The target is a bacterial TfoX N-terminal domain-containing protein.

Target sequence: MRPEVVAFLCSLPEVYVRRMFGADCFLVGGRMFAFAYGGYLVLRLPGREYGEALALPGARPFYLRPGVPFGRWVEVPEDMAAADPAFPLARAAYEAVLAEGPQRERRGVRRRRHHPSRI

Starting nanobody, numbered sequentially along the chain: QVQLVESGGGLVQAGGSLRLSCAVSGRTLGNYFIGWFRQAPGKEREFVAGIHWPSGLAYVADSAKGRFTISRDNAKNSVYLQMDSLKPEDTALYYCAAKSLSGYYRVTTTEGYDYWGQGTQVTVSS

A model of the two together, with the target as the first chain:
Amino acid sequence: MRPEVVAFLCSLPEVYVRRMFGADCFLVGGRMFAFAYGGYLVLRLPGREYGEALALPGARPFYLRPGVPFGRWVEVPEDMAAADPAFPLARAAYEAVLAEGPQRERRGVRRRRHHPSRI
Amino acid sequence: QVQLVESGGGLVQAGGSLRLSCAVSGRTLGNYFIGWFRQAPGKEREFVAGIHWPSGLAYVADSAKGRFTISRDNAKNSVYLQMDSLKPEDTALYYCAAKSLSGYYRVTTTEGYDYWGQGTQVTVSS
């Protein structure tokens, strides 16, 4: 676990951390753009940066389950993530998620019965 | 204005334990990283451990990994360095320091730390 990697991610505007799925996850606007686990930094990257990240030694696509990629997520080894290339890619992941805007329900109103339990 | 006050230093035999405290006052910390540094005579200050205040994510330098633990207590506005299995080479003046992470992320060097305590002496005898 590299303190500069985590400090960099937490230096980005409005980033917050949530413990999810046994991992420390980094979010902005309700969207996860990075998480750390098992000696890896995992980044959600747009197409160009996704391809660039996969070219790094030890990088590989993140799979939600065997044979099924979890969108455009790339595992980067922690040693490589502490190197200079990982900081530009981590910023790219943040910027791409930020550009998508806040995560809100697109339909607006949740579906409810006539007498749903009110909260 | 942030003020940092270290306590808990002292003399201890090798293999012993100490707990250092860093009390934070003046205002509520925002997006800060709190670091422990130490300086032995004739050496530069070196990073020992740190914690990202808002998230509680903690880090320990390789020289102290497995022996030292850093934690925070939000209610007491404090950071703690638990030092176990102390060795004579841990003898140093220990400093607590705070760095704002707004646009700056290098945390294992002294650069950019805005606030420093006066230090607490740790002496480990053979």

All structures and binding effects here come from computation, with none measured.

Upon the edits L57→I and Y59→K, the complex is predicted to form far less readily. In the starting design, CDR2 residue L57 rests against target V6, V17, D24 and F26, while Y59 covers target P3. The mutant cannot be placed reliably. Trading a ring for a flexible, charged chain may cost the proline contact, but the two edits are not separated. The starting design remains the baseline.

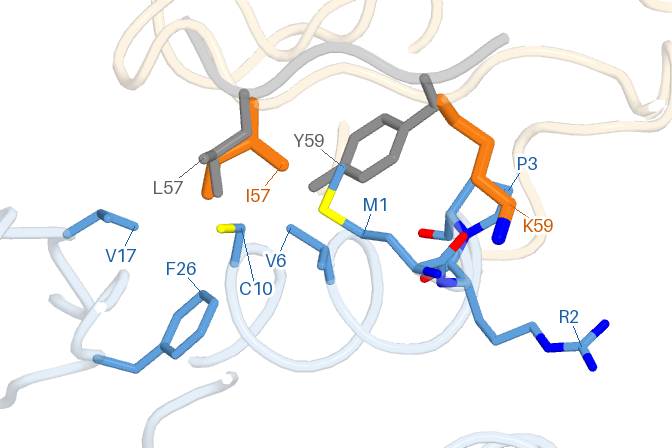
L57→I and Y59→K laid onto the earlier pose near target P3, V6, V17 and F26, with old side chains gray, new ones orange and target residues blue. Throughout, dashed lines are the polar contacts of just the one model drawn; a bond that most other predictions lack is treated as absent in the text.

Carrying L57→I, G103→K and T108→S, the binder forms a modelled interaction much weaker than the baseline's. In CDR3, G103 only grazes target S11, and T108 lies against target P3. No dependable pose emerges, so there are no new contacts to explain the loss. The baseline holds.

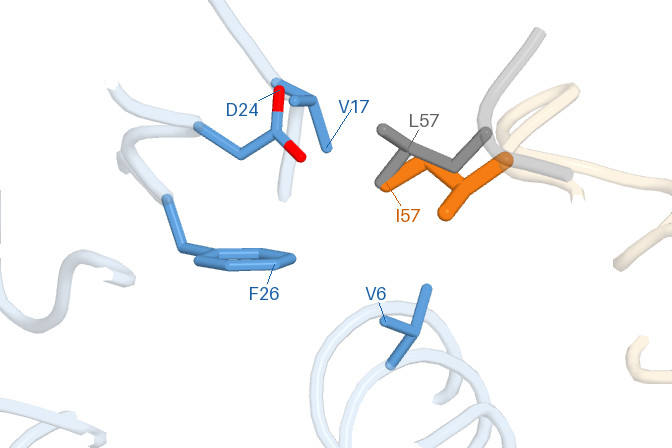
L57→I beside target V6, V17, D24 and F26.

If N31→D, Y104→R and Y105→G are made, the binder is expected to bind far worse. N31 in CDR1 hydrogen bonds to the backbone of target C10. In CDR3, Y104 brushes target S11 and Y105 contacts target A7, F8 and F87. The mutant's placement is uncertain. It lacks an amide and both neighboring rings, and any of these losses could matter. None of the edits is kept.

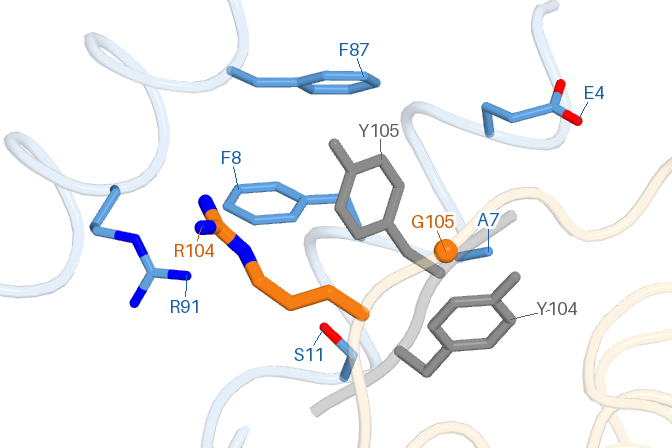
Y105→G and Y104→R laid onto the earlier pose near target A7, F8, S11 and F87.

The predicted effect of L57→I, T108→S and T110→A on binding, judged against the baseline, is an improvement. I57 keeps the leucine's partners, target V6, V17, D24 and F26. S108 exchanges the threonine's contact with target P3 for hydrogen bonds to target E4, including a backbone one. Position 110 has no lasting contact either way. The new bonds are a plausible source of the gain, though the second mutant also had I57 and S108, so context evidently matters. This mutant becomes the baseline.

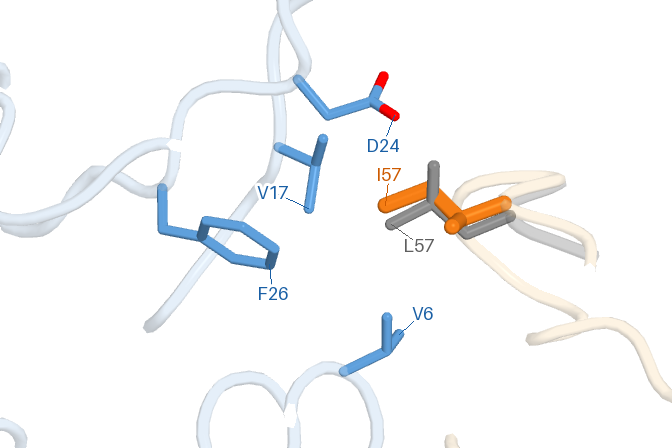
L57→I among target V6, V17, D24 and F26.

Mutant N31→D, S55→E, L101→M has its predicted affinity flagged sharply down. In the baseline, N31 bonds to the target C10 backbone, S55 in CDR2 touches target V17, and L101 in CDR3 lies along target A7 and S11. The mutant finds no trustworthy pose. Acids may suit neither a backbone contact nor a nonpolar valine, though no edit can be singled out. The baseline stands.

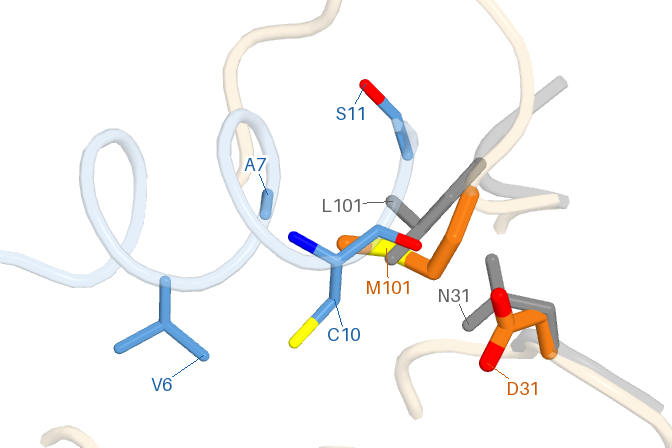
L101→M and N31→D laid onto the earlier pose near target A7, C10 and S11.

Upon L101→Y and S108→G, the modelled complex forms much less readily, and its arrangement is unresolved. Tyrosine may be too large where leucine meets the small helical target residues A7 and S11. Glycine also removes the hydroxyl available to target E4 and probably loosens CDR3. Both edits are dropped.

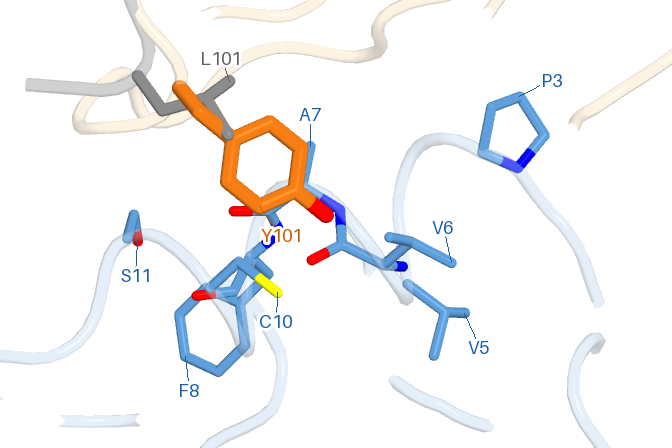
L101→Y laid onto the earlier pose near target A7, C10 and S11.

With S55→D and Y59→Q, the predicted interaction is far weaker than the baseline's. Y59 by now spans target M1, R2 and P3, and glutamine offers no comparable flat surface. Aspartate would bring charge next to target V17. With no credible pose for the mutant, both explanations are tentative. The baseline is unchanged.

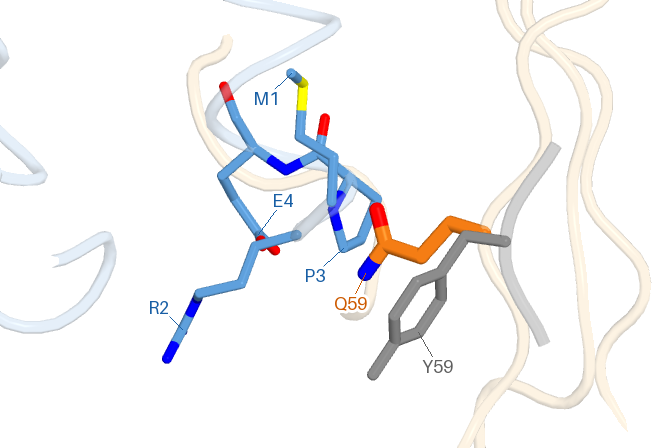
Y59→Q laid onto the earlier pose near target M1, R2 and P3.

If K99→A is made, the binder is predicted to bind better. Neither lysine nor alanine at this CDR3 position has a persistent target contact, so contacts do not explain the gain. Removing a long, charged side chain might help the loop settle into its bound shape. A99 joins the baseline.

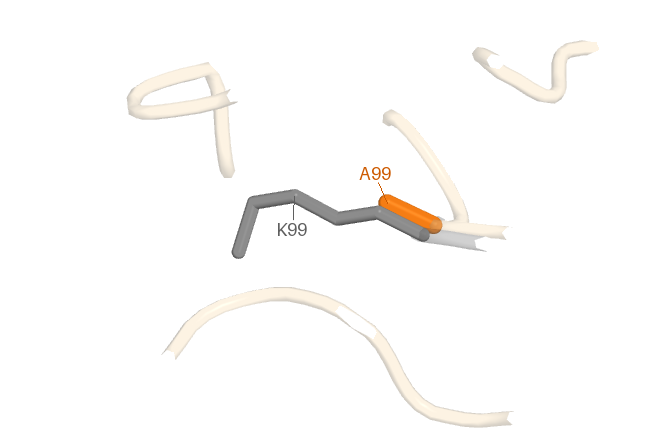
K99→A, with no target residue close enough to be drawn.

The computed effect of N31→L, Y59→L and Y105→E is a large reduction in binding. The mutant has no well-defined position on the target. Leucine's side chain cannot hydrogen bond to the target C10 backbone, the ring over target M1, R2 and P3 is gone, and an acid replaces the tyrosine beside target A7, F8 and F87. Their individual costs are unknown, and the baseline stays.

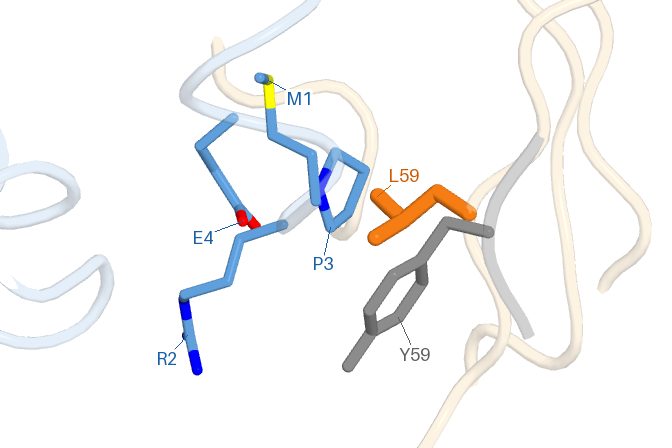
Y59→L laid onto the earlier pose near target M1, R2 and P3.

For mutant I57→F, Y59→E, Y104→W, predicted affinity is far down, and no reliable pose results. Phenylalanine may crowd the site formed by target V6, V17, D24 and F26, while glutamate is a poor substitute for a ring against target P3. Tryptophan adds bulk where Y104 only skims target S11. The edits are set aside.

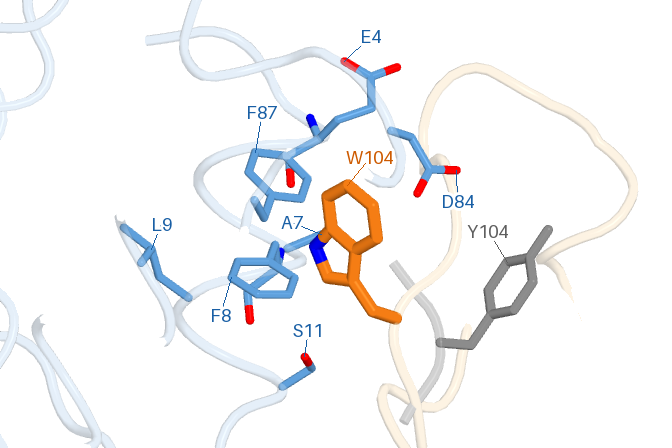
Y104→W laid onto the earlier pose near target A7, F8, S11 and F87.

Upon N31→F alone, the complex is expected to form far less readily, and the binder's placement becomes uncertain. This single edit shows that position 31 is sensitive. Asparagine's amide can donate a hydrogen bond to the backbone of target C10, which the side chains of phenylalanine, leucine and aspartate cannot. That shared lack may help explain why all these substitutions fare badly. N31 stays.

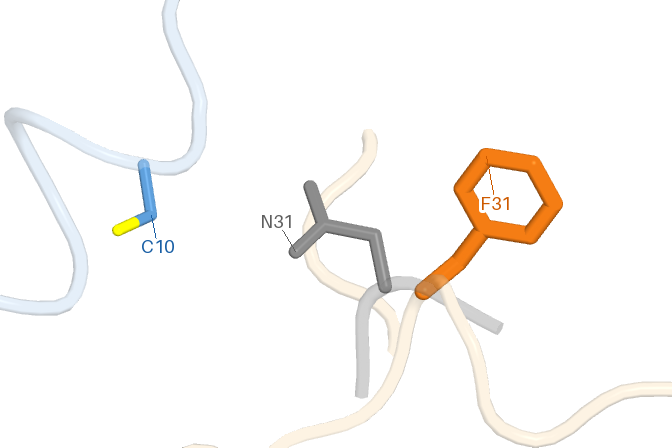
N31→F laid onto the earlier pose beside target C10.

Carrying G103→K and Y105→R, the binder makes a much stronger predicted interaction than the baseline. K103 only grazes target S11, as glycine did. R105 gives up the tyrosine's hold on target A7, F8 and F87, keeping just a light touch on A7. Meanwhile Y104 gains contacts with target E4 and A7, and now also lies against F8 and F87.

CDR3 appears to rearrange so that the neighboring tyrosine takes over this nonpolar patch. Neither edit can be credited alone: K103 also appeared in the second mutant, and glycine and glutamate at 105 came in losing combinations. Both edits enter the baseline.

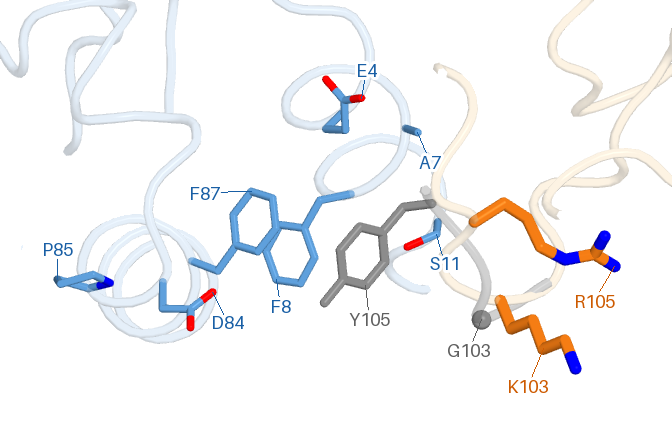
Y105→R and G103→K near target E4, A7, F8, S11 and F87.

If F33→Y, S55→G and Y59→L are made, binding is expected to be far worse. In the baseline, F33 in CDR1 meets target P3, Y59 meets target R2 and P3, and S55 touches target V17. The mutant cannot be positioned with confidence. Altering both rings around the proline may disrupt its seat, and glycine removes the side chain facing the valine. The baseline is retained.

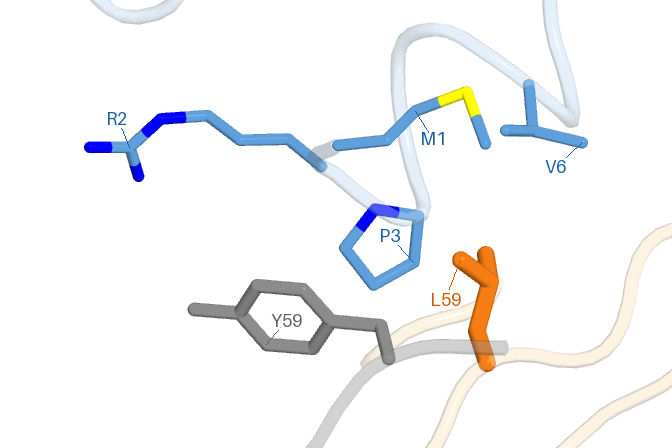
Y59→L near target M1, R2, P3 and V6.

The modelled effect of I57→W, Y104→A and S108→K is a steep reduction in binding. W57 reaches target M1 and P3, keeps V6 and hydrogen bonds to D24, but leaves V17 and F26. A104 barely reaches target F8 and S11, where tyrosine covered E4, A7, F8 and F87. K108 lies against target P3 and E4 without the serine's hydrogen bond. Binder H52 also loses target V6, and Y59 loses target R2. The new contacts apparently cannot repay these losses, so the baseline holds.

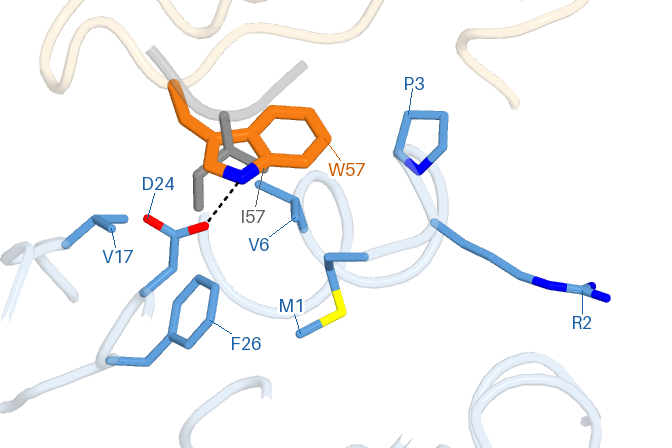
I57→W near target M1, P3, V6, V17, D24 and F26.

Mutant S102→T leaves predicted affinity about level. Both residues make only glancing contact with target S11, so the added methyl on this CDR3 position seems to have little to gain or disturb. The baseline keeps S102.

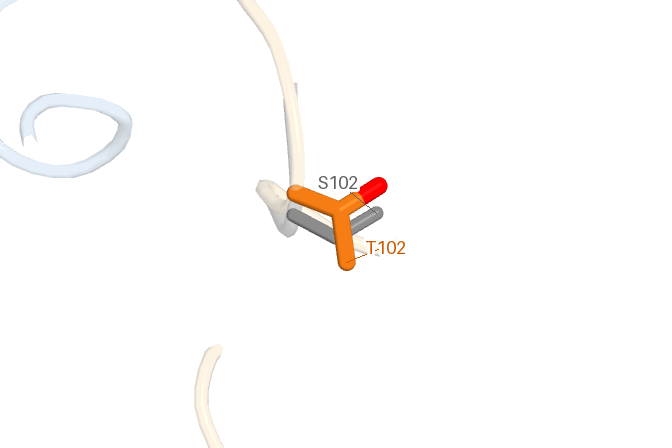
S102→T, with no target residue near enough to be drawn.

Upon I57→R and R106→Y, the computed complex forms far less readily. R57 makes a salt bridge with target D24, but abandons V6, V17 and F26 and sits near the like charge of target R19. Position 106 in CDR3 only brushes target E4 before and after. Binder Y59 gains target M1 and V6, while H52 loses V6 and Y104 loses E4. The salt bridge probably cannot offset the lost nonpolar fit and the repulsion, although R57 is not tested alone. Neither edit is kept.

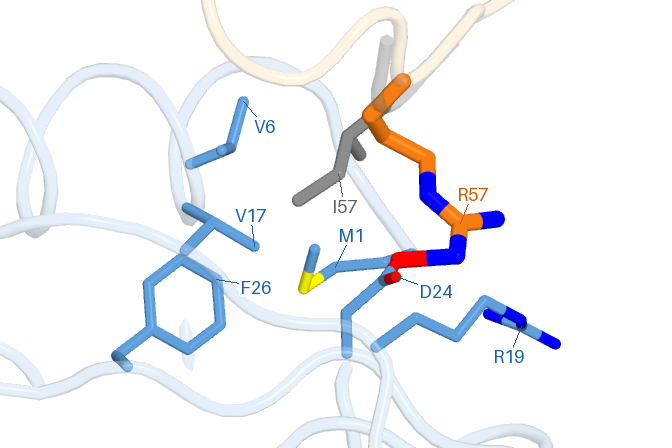
I57→R near target V6, V17, R19, D24 and F26.

The best design carries L57→I, K99→A, G103→K, Y105→R, T108→S and T110→A. It is predicted to bind far better than the starting nanobody, with a confidently modelled interface.

Final sequence: QVQLVESGGGLVQAGGSLRLSCAVSGRTLGNYFIGWFRQAPGKEREFVAGIHWPSGIAYVADSAKGRFTISRDNAKNSVYLQMDSLKPEDTALYYCAAASLSKYRRVSTAEGYDYWGQGTQVTVSS

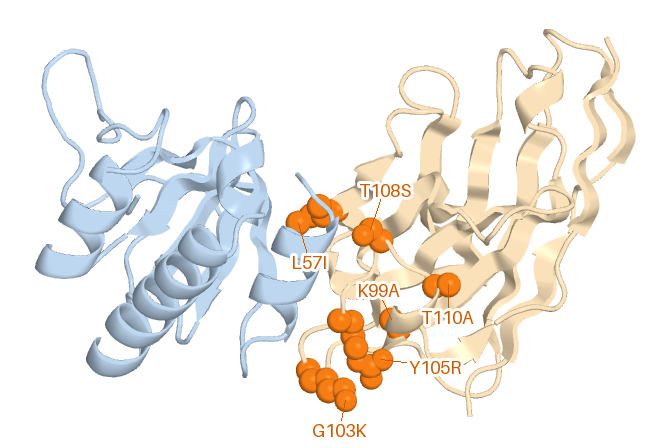
The final complex, with the target pale blue, the binder pale orange and side chains that differ from the start as orange spheres.

The predictions favor a binder that covers the target's first helix and the neighboring strands with closely fitted, largely nonpolar side chains. Binder F33, framework F47, Y59 and V107 surround target P3. A compact aliphatic residue at 57 suits target V6, V17 and F26, flanked by binder H52 on V6 and C10 and S55 on V17. Binder L101 follows target A7 and S11, and a CDR3 tyrosine, finally Y104, covers A7, F8 and F87. Two small polar residues add hydrogen bonds: N31 to the target C10 backbone and S108 to target E4.

Edits with little direct contact can also help, as A99 does, and the K103 and R105 pair is favored on this final background. The clearest thing to avoid is replacing N31 with a bulky nonpolar residue. On evidence from combined edits only, the predictions also disfavor aromatic or charged residues at 57, acids at 55, and replacing Y59, L101 or Y104.